# Binder Design at a Greasy Patch on Cytidine Deaminase

How does a small helical protein hold on to a surface that is mostly oily, yet dotted with charges and exposed backbone? That is the chemical problem here. The target is a cytidine deaminase from Synergistota, a member of the enzyme family that converts cytidine to uridine. The binder is a 93-residue minibinder. The structures and binding effects described are all computed, so however plausible they look, they remain predictions and not measurements.

Target sequence: MTKSPALAPFRAPWPEKYPSPEKLLQVAEEARSRAYAPYSRFSVGAAIYAEGSASFFTGCNIENGSYSLSMCAERNAAGAMIAGGFTKPLAIAVAGRQGEPCLPCGACRQFLAEFNPDLLIVLREGREAAVLSLKFLFPAPFILSAGGDL

Starting binder, the first template: SRRRLARELLAQLIQFQDDVFQFQDNMIGAFISGAGRSELDALLQQVDELIEIARRLKREFRALGMDRRRRQAQAYRDALREYRDAIEDYRNR

Predicted structure:
């Protein structure tokens, strides 16, 4: 265990009115157990707290033999959120290998930024729930526009 | 042609974005593992190289009038400077 949390320089404040980040992260960790990851054996779970929702939206990764068809936990959780009628995630917890933070990949950072560039991200660091901001990890989303990017 | 040059530069921006994501993962991984001075010095060198790439992309997009892409390069440059500061703060502990 490090003397100070490795993610301390990147921490963001957690609004008191939100559900606890620990509870959100535990839900993501439970969702992780249901992942379909036979090829990499790297299971990921995600849980979203959305504005106006009384419940969390969960997902886990789904791998495919054609890797371009694989779906990450974060996008599956966002799919559940959208199907539930909600479009503004306020926080997402992402859980991977035990005891280690599991950062969203670049594609998932881009995907999540579509809905909320200020999204809070909850990761497991040792026994703690570390809270970061997506804005720190993805300062400039790639945004396509009509007529190209010239 | 100007259009082909713009497409090539956009591809470079996309690759640069991927490189920044890899750098973020490397930086955070180093902090978690308790990286020593030589590893932190290597990260500082890498972030300085990325900052220079961002400056170049910003200049080239400006020359082509691609203002949205210029602002993206600037945002990455600003974030990389913050990452550099975080590495220095970590090293000086």
């Amino acid at each position: 265990m490090t003397k100070s949390p490795a993610l301390a320089p990147f921490r963001a404040p957690w609004p008191e009115k939100y559900p606890s980040p620990e509870k959100l992260l535990q839900v993501a960790e439970e969702a992780r157990s249901r992942a379909y990851a036979p090829y990499s054996r790297f299971s990921v779970g995600a849980a979203i707290y959305a504005e106006g929702s009384a419940s969390f939206f969960t997902g886990c990764n789904i791998e495919n033999g054609s890797y371009s068809l694989s779906m990450c936990a974060e996008r599956n959780a966002a799919g559940a959120m959208i199907a539930g009628g909600f479009t503004k995630p306020l926080a997402i917890a992402v859980a991977g290998r035990q005891g280690e933070p599991c950062l969203p990949c670049g594609a998932c950072r881009q995907f999540l930024a579509e809905f909320n560039p200020d999204l809070l991200i909850v990761l497991r660091e040792g026994r703690e729930a570390a809270v970061l901001s997506l804005k720190f990890l993805f300062p400039a989303p790639f945004i396509l526009s009509a007529g190209g990017d010239l | 042609s100007r259009r082909r040059l713009a497409r090539e530069l956009l591809a470079q921006l996309i690759q640069f974005q991927d490189d920044v994501f890899q750098f973020q993962d490397n930086m955070i991984g180093a902090f978690i593992s308790g990286a020593g001075r030589s590893e932190l010095d290597a990260l500082l060198q890498q972030v300085d190289e990325l900052i220079e790439i961002a400056r170049r992309l910003k200049r080239e997009f400006r020359a082509l009038g691609m203002d949205r892409r210029r602002r993206q390069a600037q945002a990455y440059r600003d974030a990389l400077r913050e990452y550099r500061d975080a590495i220095e703060d970590y090293r000086n502990r």

On the target, Phe136, Leu137, Phe138, Pro139, Ala140, Pro141 and Phe142 form a largely nonpolar stretch, with Phe10 and Pro9 adding more greasy surface. Arg109 and Glu125 bring opposite charges, and parts of the backbone are open to hydrogen bonds. The binder meets this site mainly with its helices 1 and 3. Each step below edits the current template, which changes only when an edited design ranks higher.

## Step 1: Leu10 to Val

Problem: Leu10 sits on binder helix 1. The edit trims it to Val, which is still nonpolar but smaller. Does the size of this side chain matter?

Solution: Predicted binding is about the same, and the template stays. Leu10 only grazes the target's Phe142 and Asp149, while Val10 rests against Leu150. Elsewhere, binder Arg69 loses its salt bridge with Asp149, and Ile28 loses Phe10. A light contact exchanged for another light contact probably explains why so little changes.

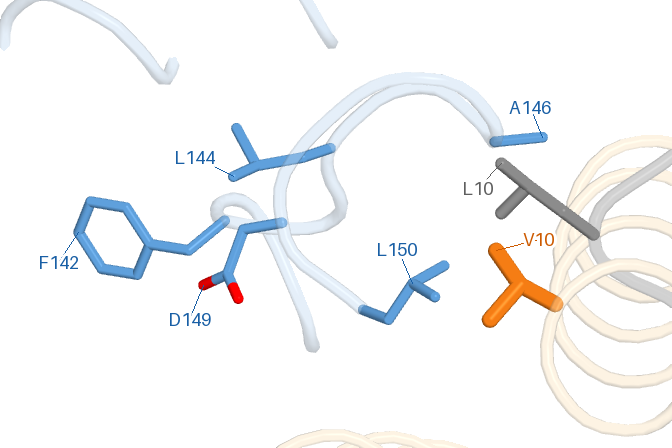
Close-up of Leu10 to Val near target residues Phe142, Leu144, Ala146, Asp149 and Leu150, with the old side chain gray, the new one orange and the target's residues blue. Throughout, dashed lines are the polar contacts of just the one model drawn; the text goes by what most predictions agree on, which may be fewer bonds.

## Step 2: Phe21 to Leu, Met27 to Phe, Ile28 to Ser

Problem: These edits all fall on the target-facing side of helix 1. One swaps an aromatic ring for an aliphatic chain, one does the reverse, and one puts a small polar group in place of a greasy one. How does the site take the set?

Solution: The edited design is a poorer predicted binder, and the template stays. In the template, Phe21 lies against the target's Gly106 and Phe138, Met27 against Phe10, and Ile28 against Phe10 and Leu103. The edited complex has no reliable modelled pose, so its new contacts cannot be read. Polar Ser28 is a plausible weak point among nonpolar neighbors, but the edits come together and none can be blamed alone.

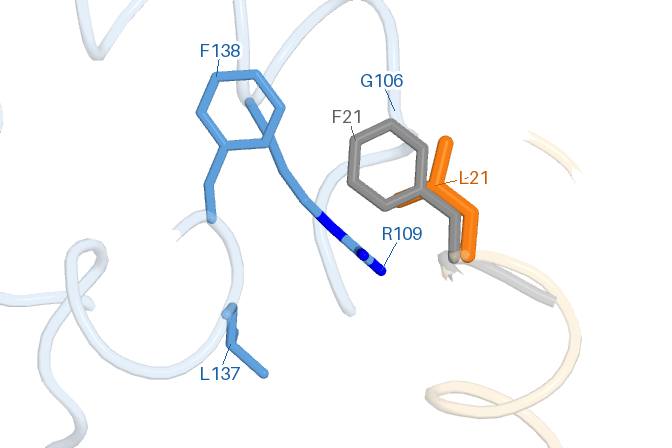
Close-up of Phe21 to Leu, laid onto the earlier design's pose, with target residues Gly106, Arg109, Leu137 and Phe138.

## Step 3: Arg69 to Ala

Problem: Arg69, on helix 3, is long and positively charged. The edit cuts it back to a small, uncharged Ala. What is the charge worth here?

Solution: The modelled interface neither improves nor deteriorates noticeably, so the template stays. Arg69 forms a salt bridge with the target's Asp149 and a hydrogen bond to the backbone of Ile143; Ala69 keeps no steady contact. The likely inference is that these polar links add little to predicted binding in this template.

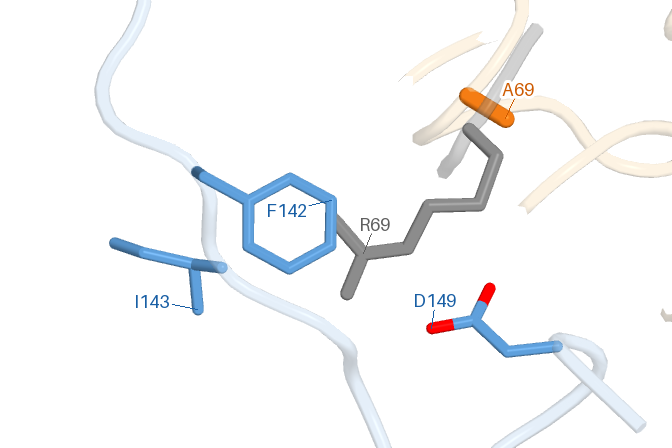
Close-up of Arg69 to Ala with target residues Phe142, Ile143 and Asp149.

## Step 4: Gln24 to Glu, Asp25 to Glu, Arg68 to Asn

Problem: Gln24 and Asp25 are neighbors on helix 1, and Arg68 is on helix 3. The edits give position 24 a negative charge, lengthen the acid at 25 and remove a positive charge at 68. Is more acid welcome here?

Solution: This version ranks lower, and the template stays. Gln24 hydrogen-bonds to the target's Arg109 and to the backbone of Leu137, and also rests against Leu137. Asp25 forms a salt bridge with Arg109, while Arg68 has no steady contact. Once again the edited pose is too uncertain to show what replaces them. Losing the neutral amide of Gln24 may hurt, but the set does not separate its members.

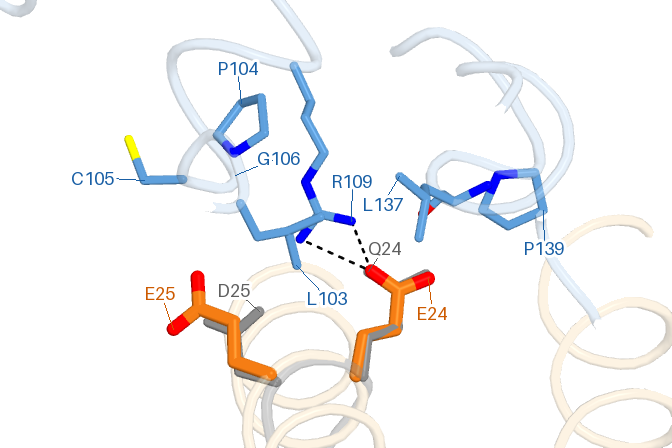
Close-up of Gln24 to Glu and Asp25 to Glu with target residues Leu103, Pro104, Cys105, Gly106, Arg109, Leu137 and Pro139.

## Step 5: Arg3 to Glu

Problem: Arg3 lies near the start of helix 1. The edit reverses its charge. Does the target notice?

Solution: Hardly: the design ranks about level with the template, which is kept. Arg3 and Glu3 both rest against the target's Leu150, and binder Met66 gains a contact with Asp149. Since Leu150 is nonpolar, the sign of the charge facing it probably matters little.

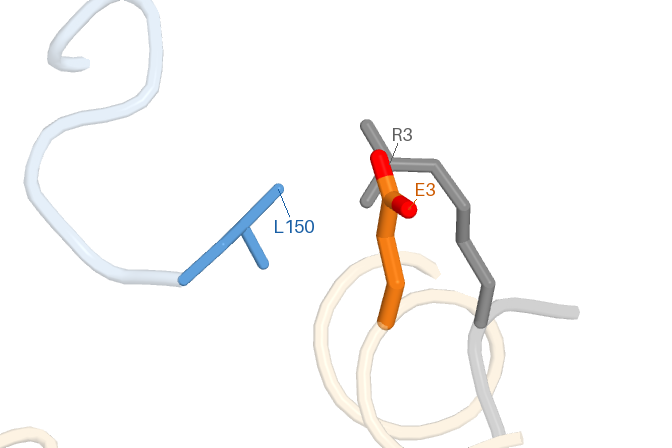
Close-up of Arg3 to Glu with target residue Leu150.

## Step 6: Ile32 to Tyr

Problem: Ile32 sits farther along helix 1. The edit replaces its purely greasy side chain with a larger aromatic one that carries a hydroxyl. Can this spot use both features?

Solution: The edited design is predicted to bind better and becomes the new template. Ile32 lies against the target's Ala6 and Pro101. Tyr32 keeps both and adds Glu125, which it touches and hydrogen-bonds. Nearby contacts shift too: Gln24 trades Leu137 for Phe10, and Gln72 gains a hydrogen bond to the backbone of Ala140, while Phe31 loses Phe10. The likely benefit is a side chain that suits greasy neighbors and a polar one at once.

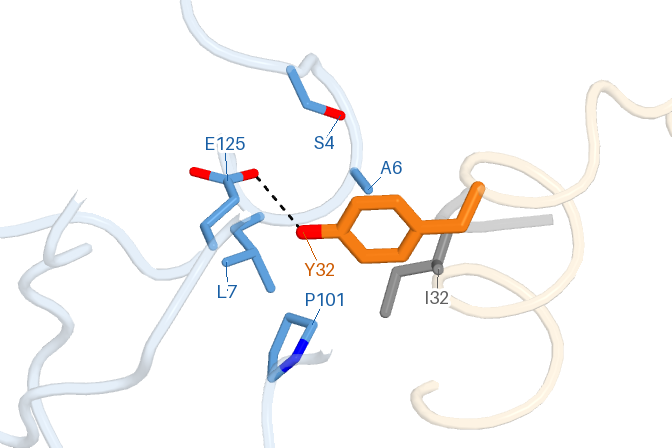
Close-up of Ile32 to Tyr with target residues Ser4, Ala6, Leu7, Pro101 and Glu125.

## Step 7: Phe21 to Leu, Arg37 to Lys, Tyr76 to Trp

Problem: Position 21 is on helix 1, 37 on helix 2 and 76 on helix 3. The edits shrink one nonpolar side chain, swap one positive charge for another and enlarge an aromatic ring. What do they do together?

Solution: Predicted binding is far stronger, and this design becomes the template. Phe21 touches the target's Gly106, Arg109 and Phe138; Leu21 keeps only Phe138. Tyr76 covers Pro139 and Ala140, and Trp76 reaches Phe138 as well. Position 37 has no steady contact before or after. The broader aromatic surface of Trp76 is an attractive explanation, though the edits are not tested apart.

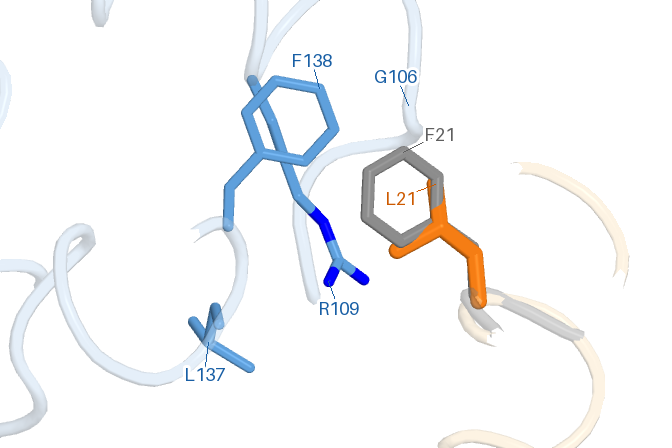
Close-up of Phe21 to Leu with target residues Gly106, Arg109, Leu137 and Phe138.

## Step 8: Leu21 to Phe, Arg68 to Asn, Gln72 to Arg

Problem: The first edit restores the aromatic ring at 21. The others, both on helix 3, remove a positive charge at 68 and add one at 72. Where does the balance fall?

Solution: The result is a poorer predicted binder, and the template stays. Phe21 regains the target's Gly106 and Arg109, and binder Asp25 regains its salt bridge with Arg109. Against that, Asn68 loses the hydrogen bond to Ser145 that Arg68 makes, and Arg72 keeps Ala140 but loses Phe142 and the hydrogen bonds to the backbone of Ala140 and Pro141. A charge placed against this nonpolar stretch may be the cost, but this set cannot prove it.

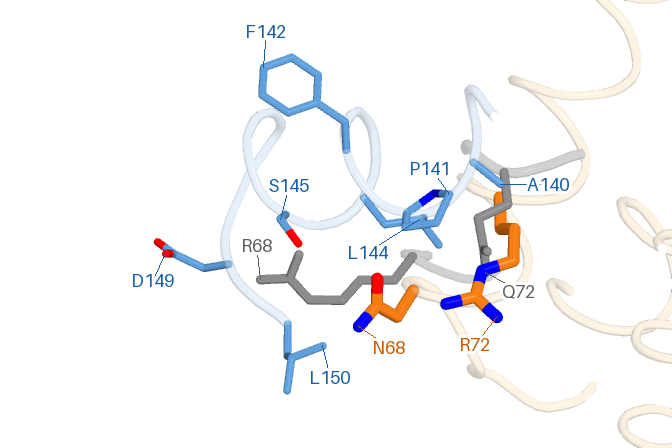
Close-up of Gln72 to Arg and Arg68 to Asn with target residues Ala140, Pro141, Phe142, Leu144, Ser145, Asp149 and Leu150.

## Step 9: Gln72 to Arg

Problem: Here the helix 3 edit at position 72 stands alone, exchanging a neutral amide for a longer, charged side chain. What does it do by itself?

Solution: The modelled interface deteriorates sharply, and the template stays. Gln72 hydrogen-bonds to the backbone of the target's Ala140 and Pro141 and rests against Ala140 and Phe142. Arg72 retains only Ala140, and binder Leu10, Leu13 and Ile14 all lose Phe142. With a single edit, the drop belongs to position 72; a positive charge probably sits poorly on so greasy a patch.

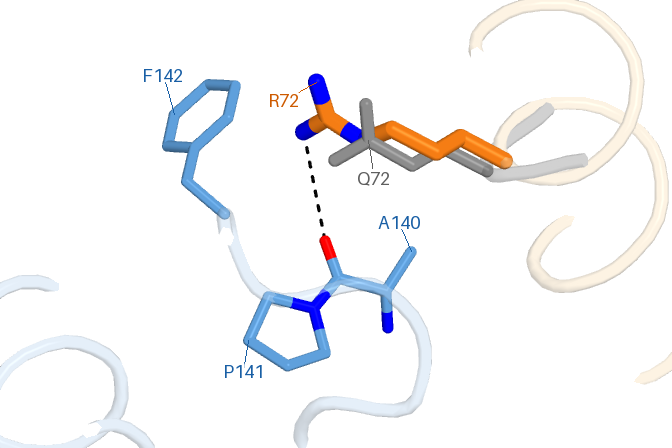
Close-up of Gln72 to Arg with target residues Ala140, Pro141 and Phe142.

## Step 10: Arg68 to Asn, Arg70 to Glu, Gln72 to Arg

Problem: All these edits are on helix 3. Charge is removed at 68, reversed at 70 and introduced at 72. Can the changes offset one another?

Solution: This design ranks far lower, so the template stays. Asn68 hydrogen-bonds to the target's Asp149 in place of Ser145, and position 70 has no steady contact either way. Arg72 keeps Ala140, its backbone hydrogen bond and Phe142, but loses the bond to the backbone of Pro141. Step 9 makes Arg72 the likeliest source of the loss, even though more of its contacts survive here.

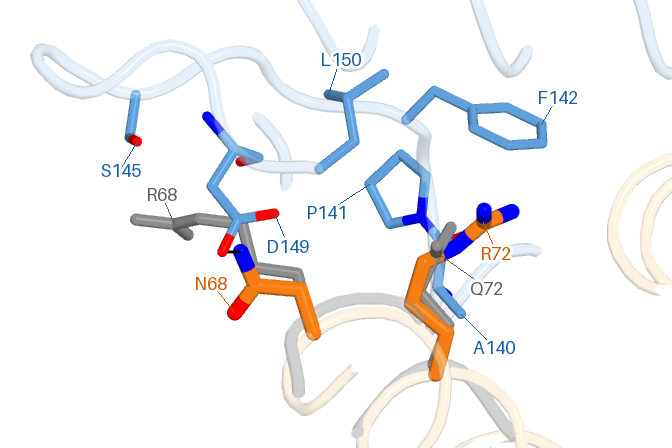
Close-up of Gln72 to Arg and Arg68 to Asn with target residues Ala140, Pro141, Phe142, Ser145, Asp149 and Leu150.

## Step 11: Leu21 to Val, Arg69 to Lys, Arg93 to Lys

Problem: Leu21 becomes a smaller nonpolar residue, while Arg69 on helix 3 and Arg93 in the closing loop keep their positive charge in a different shape. Are such mild edits tolerated?

Solution: Predicted binding is much weaker, and the template stays. Val21 touches the target's Gly106 and Arg109 as well as Phe138, the only one Leu21 meets. Lys69 gives up Phe142 for a salt bridge with Asp149, and Lys93 merely grazes Pro5, where Arg93 rests firmly. Less nonpolar contact at 69 and 93 may contribute, but the contacts do not fully explain so large a drop.

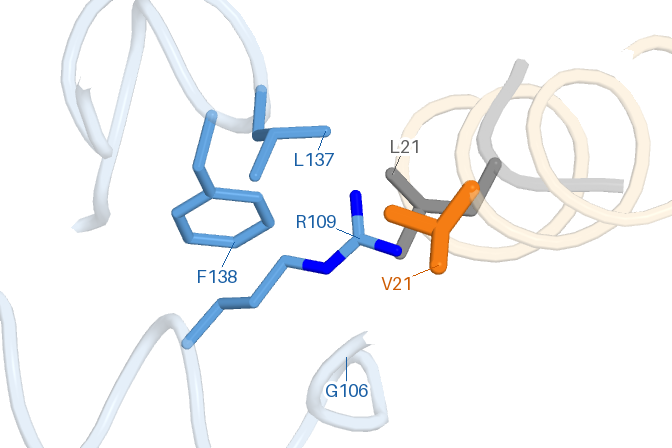
Close-up of Leu21 to Val with target residues Gly106, Arg109, Leu137 and Phe138.

## Step 12: Gln17 to Arg, Leu21 to Val, Trp76 to Glu

Problem: On helix 1, position 17 gains a positive charge and 21 gets smaller. On helix 3, a large aromatic ring gives way to an acid. How does the site respond?

Solution: The edited design is a far poorer predicted binder, and the template stays. Arg17 keeps the target's Phe138 and adds Phe142 and a hydrogen bond to Gln110; Val21 adds Gly106. Glu76 still touches Pro139 and Ala140 but loses Phe138. Swapping a broad aromatic for a charged group beside nonpolar residues is the likeliest harm, though the edits are not separated.

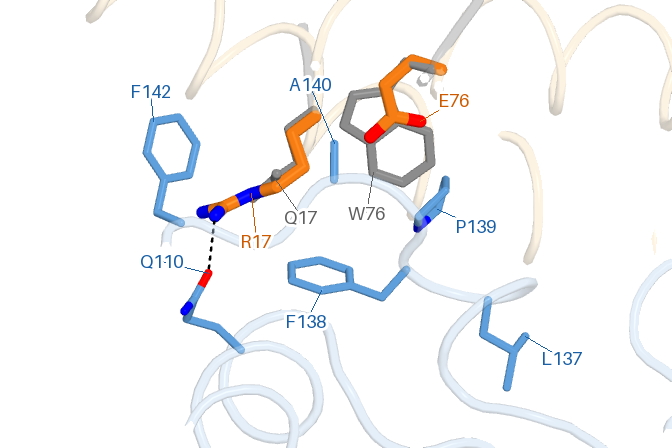
Close-up of Gln17 to Arg and Trp76 to Glu with target residues Gln110, Leu137, Phe138, Pro139, Ala140 and Phe142.

## Step 13: Arg68 to Asn

Problem: This helix 3 edit now stands alone, replacing a long charged side chain with a short neutral one. Is the charge needed?

Solution: Apparently not: predicted binding holds level, and the template stays. Arg68 hydrogen-bonds to the target's Ser145 and touches Asp149; Asn68 hydrogen-bonds to Asp149 instead, and binder Arg69 gains a salt bridge with it. One polar arrangement probably stands in for another.

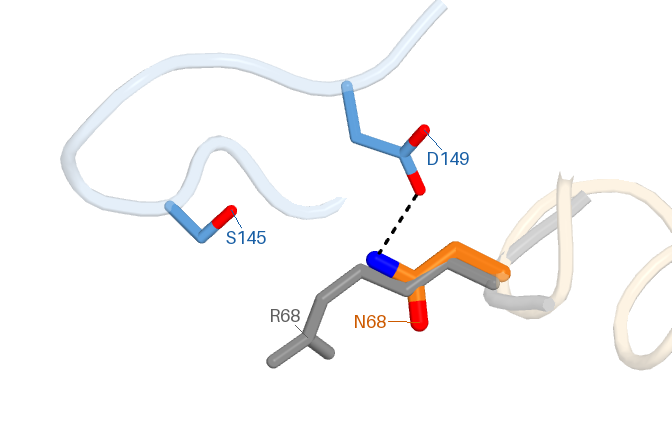
Close-up of Arg68 to Asn with target residues Ser145 and Asp149.

## Step 14: Leu10 to Val, Arg68 to Asn, Asp85 to Ser

Problem: Leu10 is on helix 1; Arg68 and Asp85 are on helix 3. The edits shorten a greasy side chain and remove a positive and a negative charge. What is the combined effect?

Solution: The design ranks higher and becomes the new template. The contacts do not say why: Leu10 loses the target's Phe142, Arg68 loses Ser145 and Asp149, and position 85 has no steady contact before or after. No single edit can take the credit.

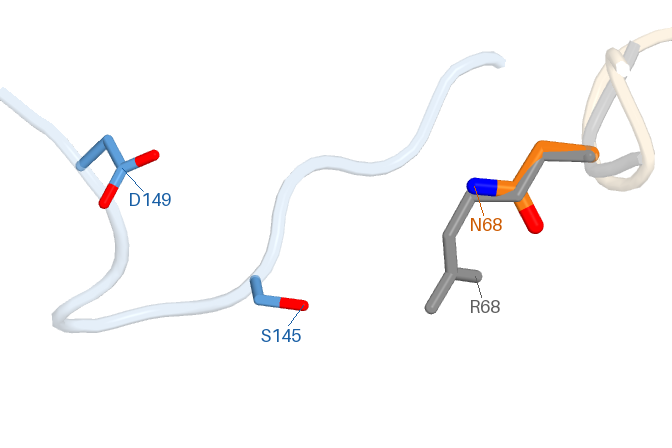
Close-up of Arg68 to Asn with target residues Ser145 and Asp149.

## Step 15: Gln72 to Arg

Problem: The helix 3 edit at position 72 returns, now on the newer template. Does the changed background alter its effect?

Solution: No; it is again predicted to bind far worse, and the template stays. Arg72 still touches the target's Ala140 and Phe142 but loses the hydrogen bond to the backbone of Ala140. Binder Ile14 and Arg69 also lose Phe142. The same inference holds: a charge suits this nonpolar patch badly.

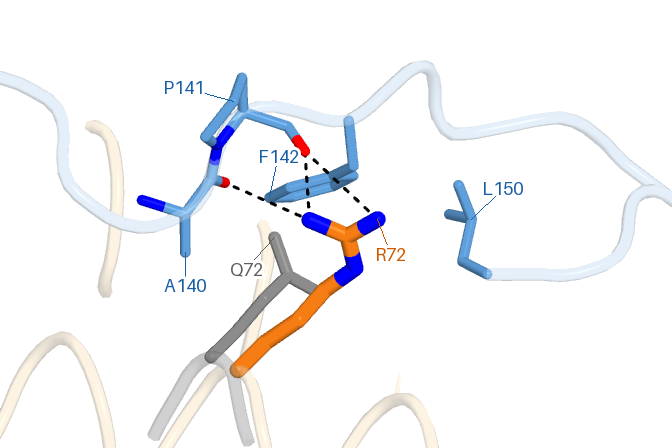
Close-up of Gln72 to Arg with target residues Ala140, Pro141, Phe142 and Leu150.

## The best design and its lessons

The best design overall is the template set at Step 14, and it ranks far above the starting binder. It carries Val10, Leu21, Tyr32, Lys37, Asn68, Trp76 and Ser85.

Final binder: SRRRLARELVAQLIQFQDDVLQFQDNMIGAFYSGAGKSELDALLQQVDELIEIARRLKREFRALGMDNRRRQAQAWRDALREYRSAIEDYRNR

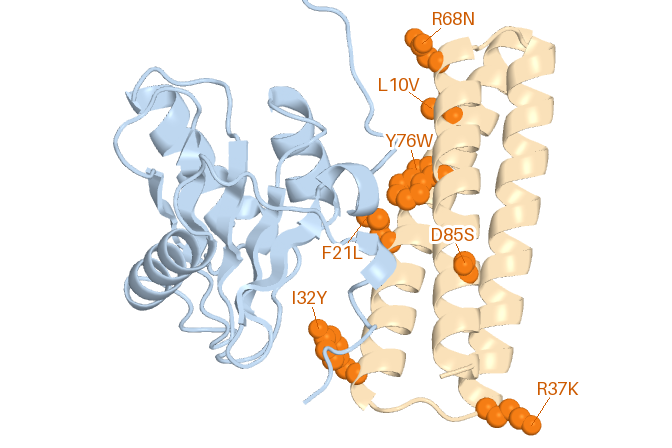
The whole final complex, with the target pale blue, the binder pale orange and the side chains that differ from the start as orange spheres.

What does this target want from a binder? The predictions favor a mostly nonpolar face with a few well-placed polar groups. The clearest lesson is at position 72: keep the neutral Gln, which hydrogen-bonds to the backbone of Ala140 and rests against Phe142, and avoid Arg. Position 32 favors Tyr over Ile, since it meets Ala6, Pro101 and Glu125 together.

Position 76 appears to want a broad aromatic, ideally Trp, against Phe138, Pro139 and Ala140, and an acid there looks risky. Position 21 sits well as Leu beside Phe138, though Phe and Val were tried there only alongside other edits. Gln24, with its links to Arg109 and the backbone of Leu137, and nonpolar Ile28 also seem worth keeping, with the same caution.

The rim is more forgiving. Changes at 3 and 68 alone, and at 10 and 69 in the starting template, leave predictions about level. Effort is better spent on the greasy center than on extra charge at the edge.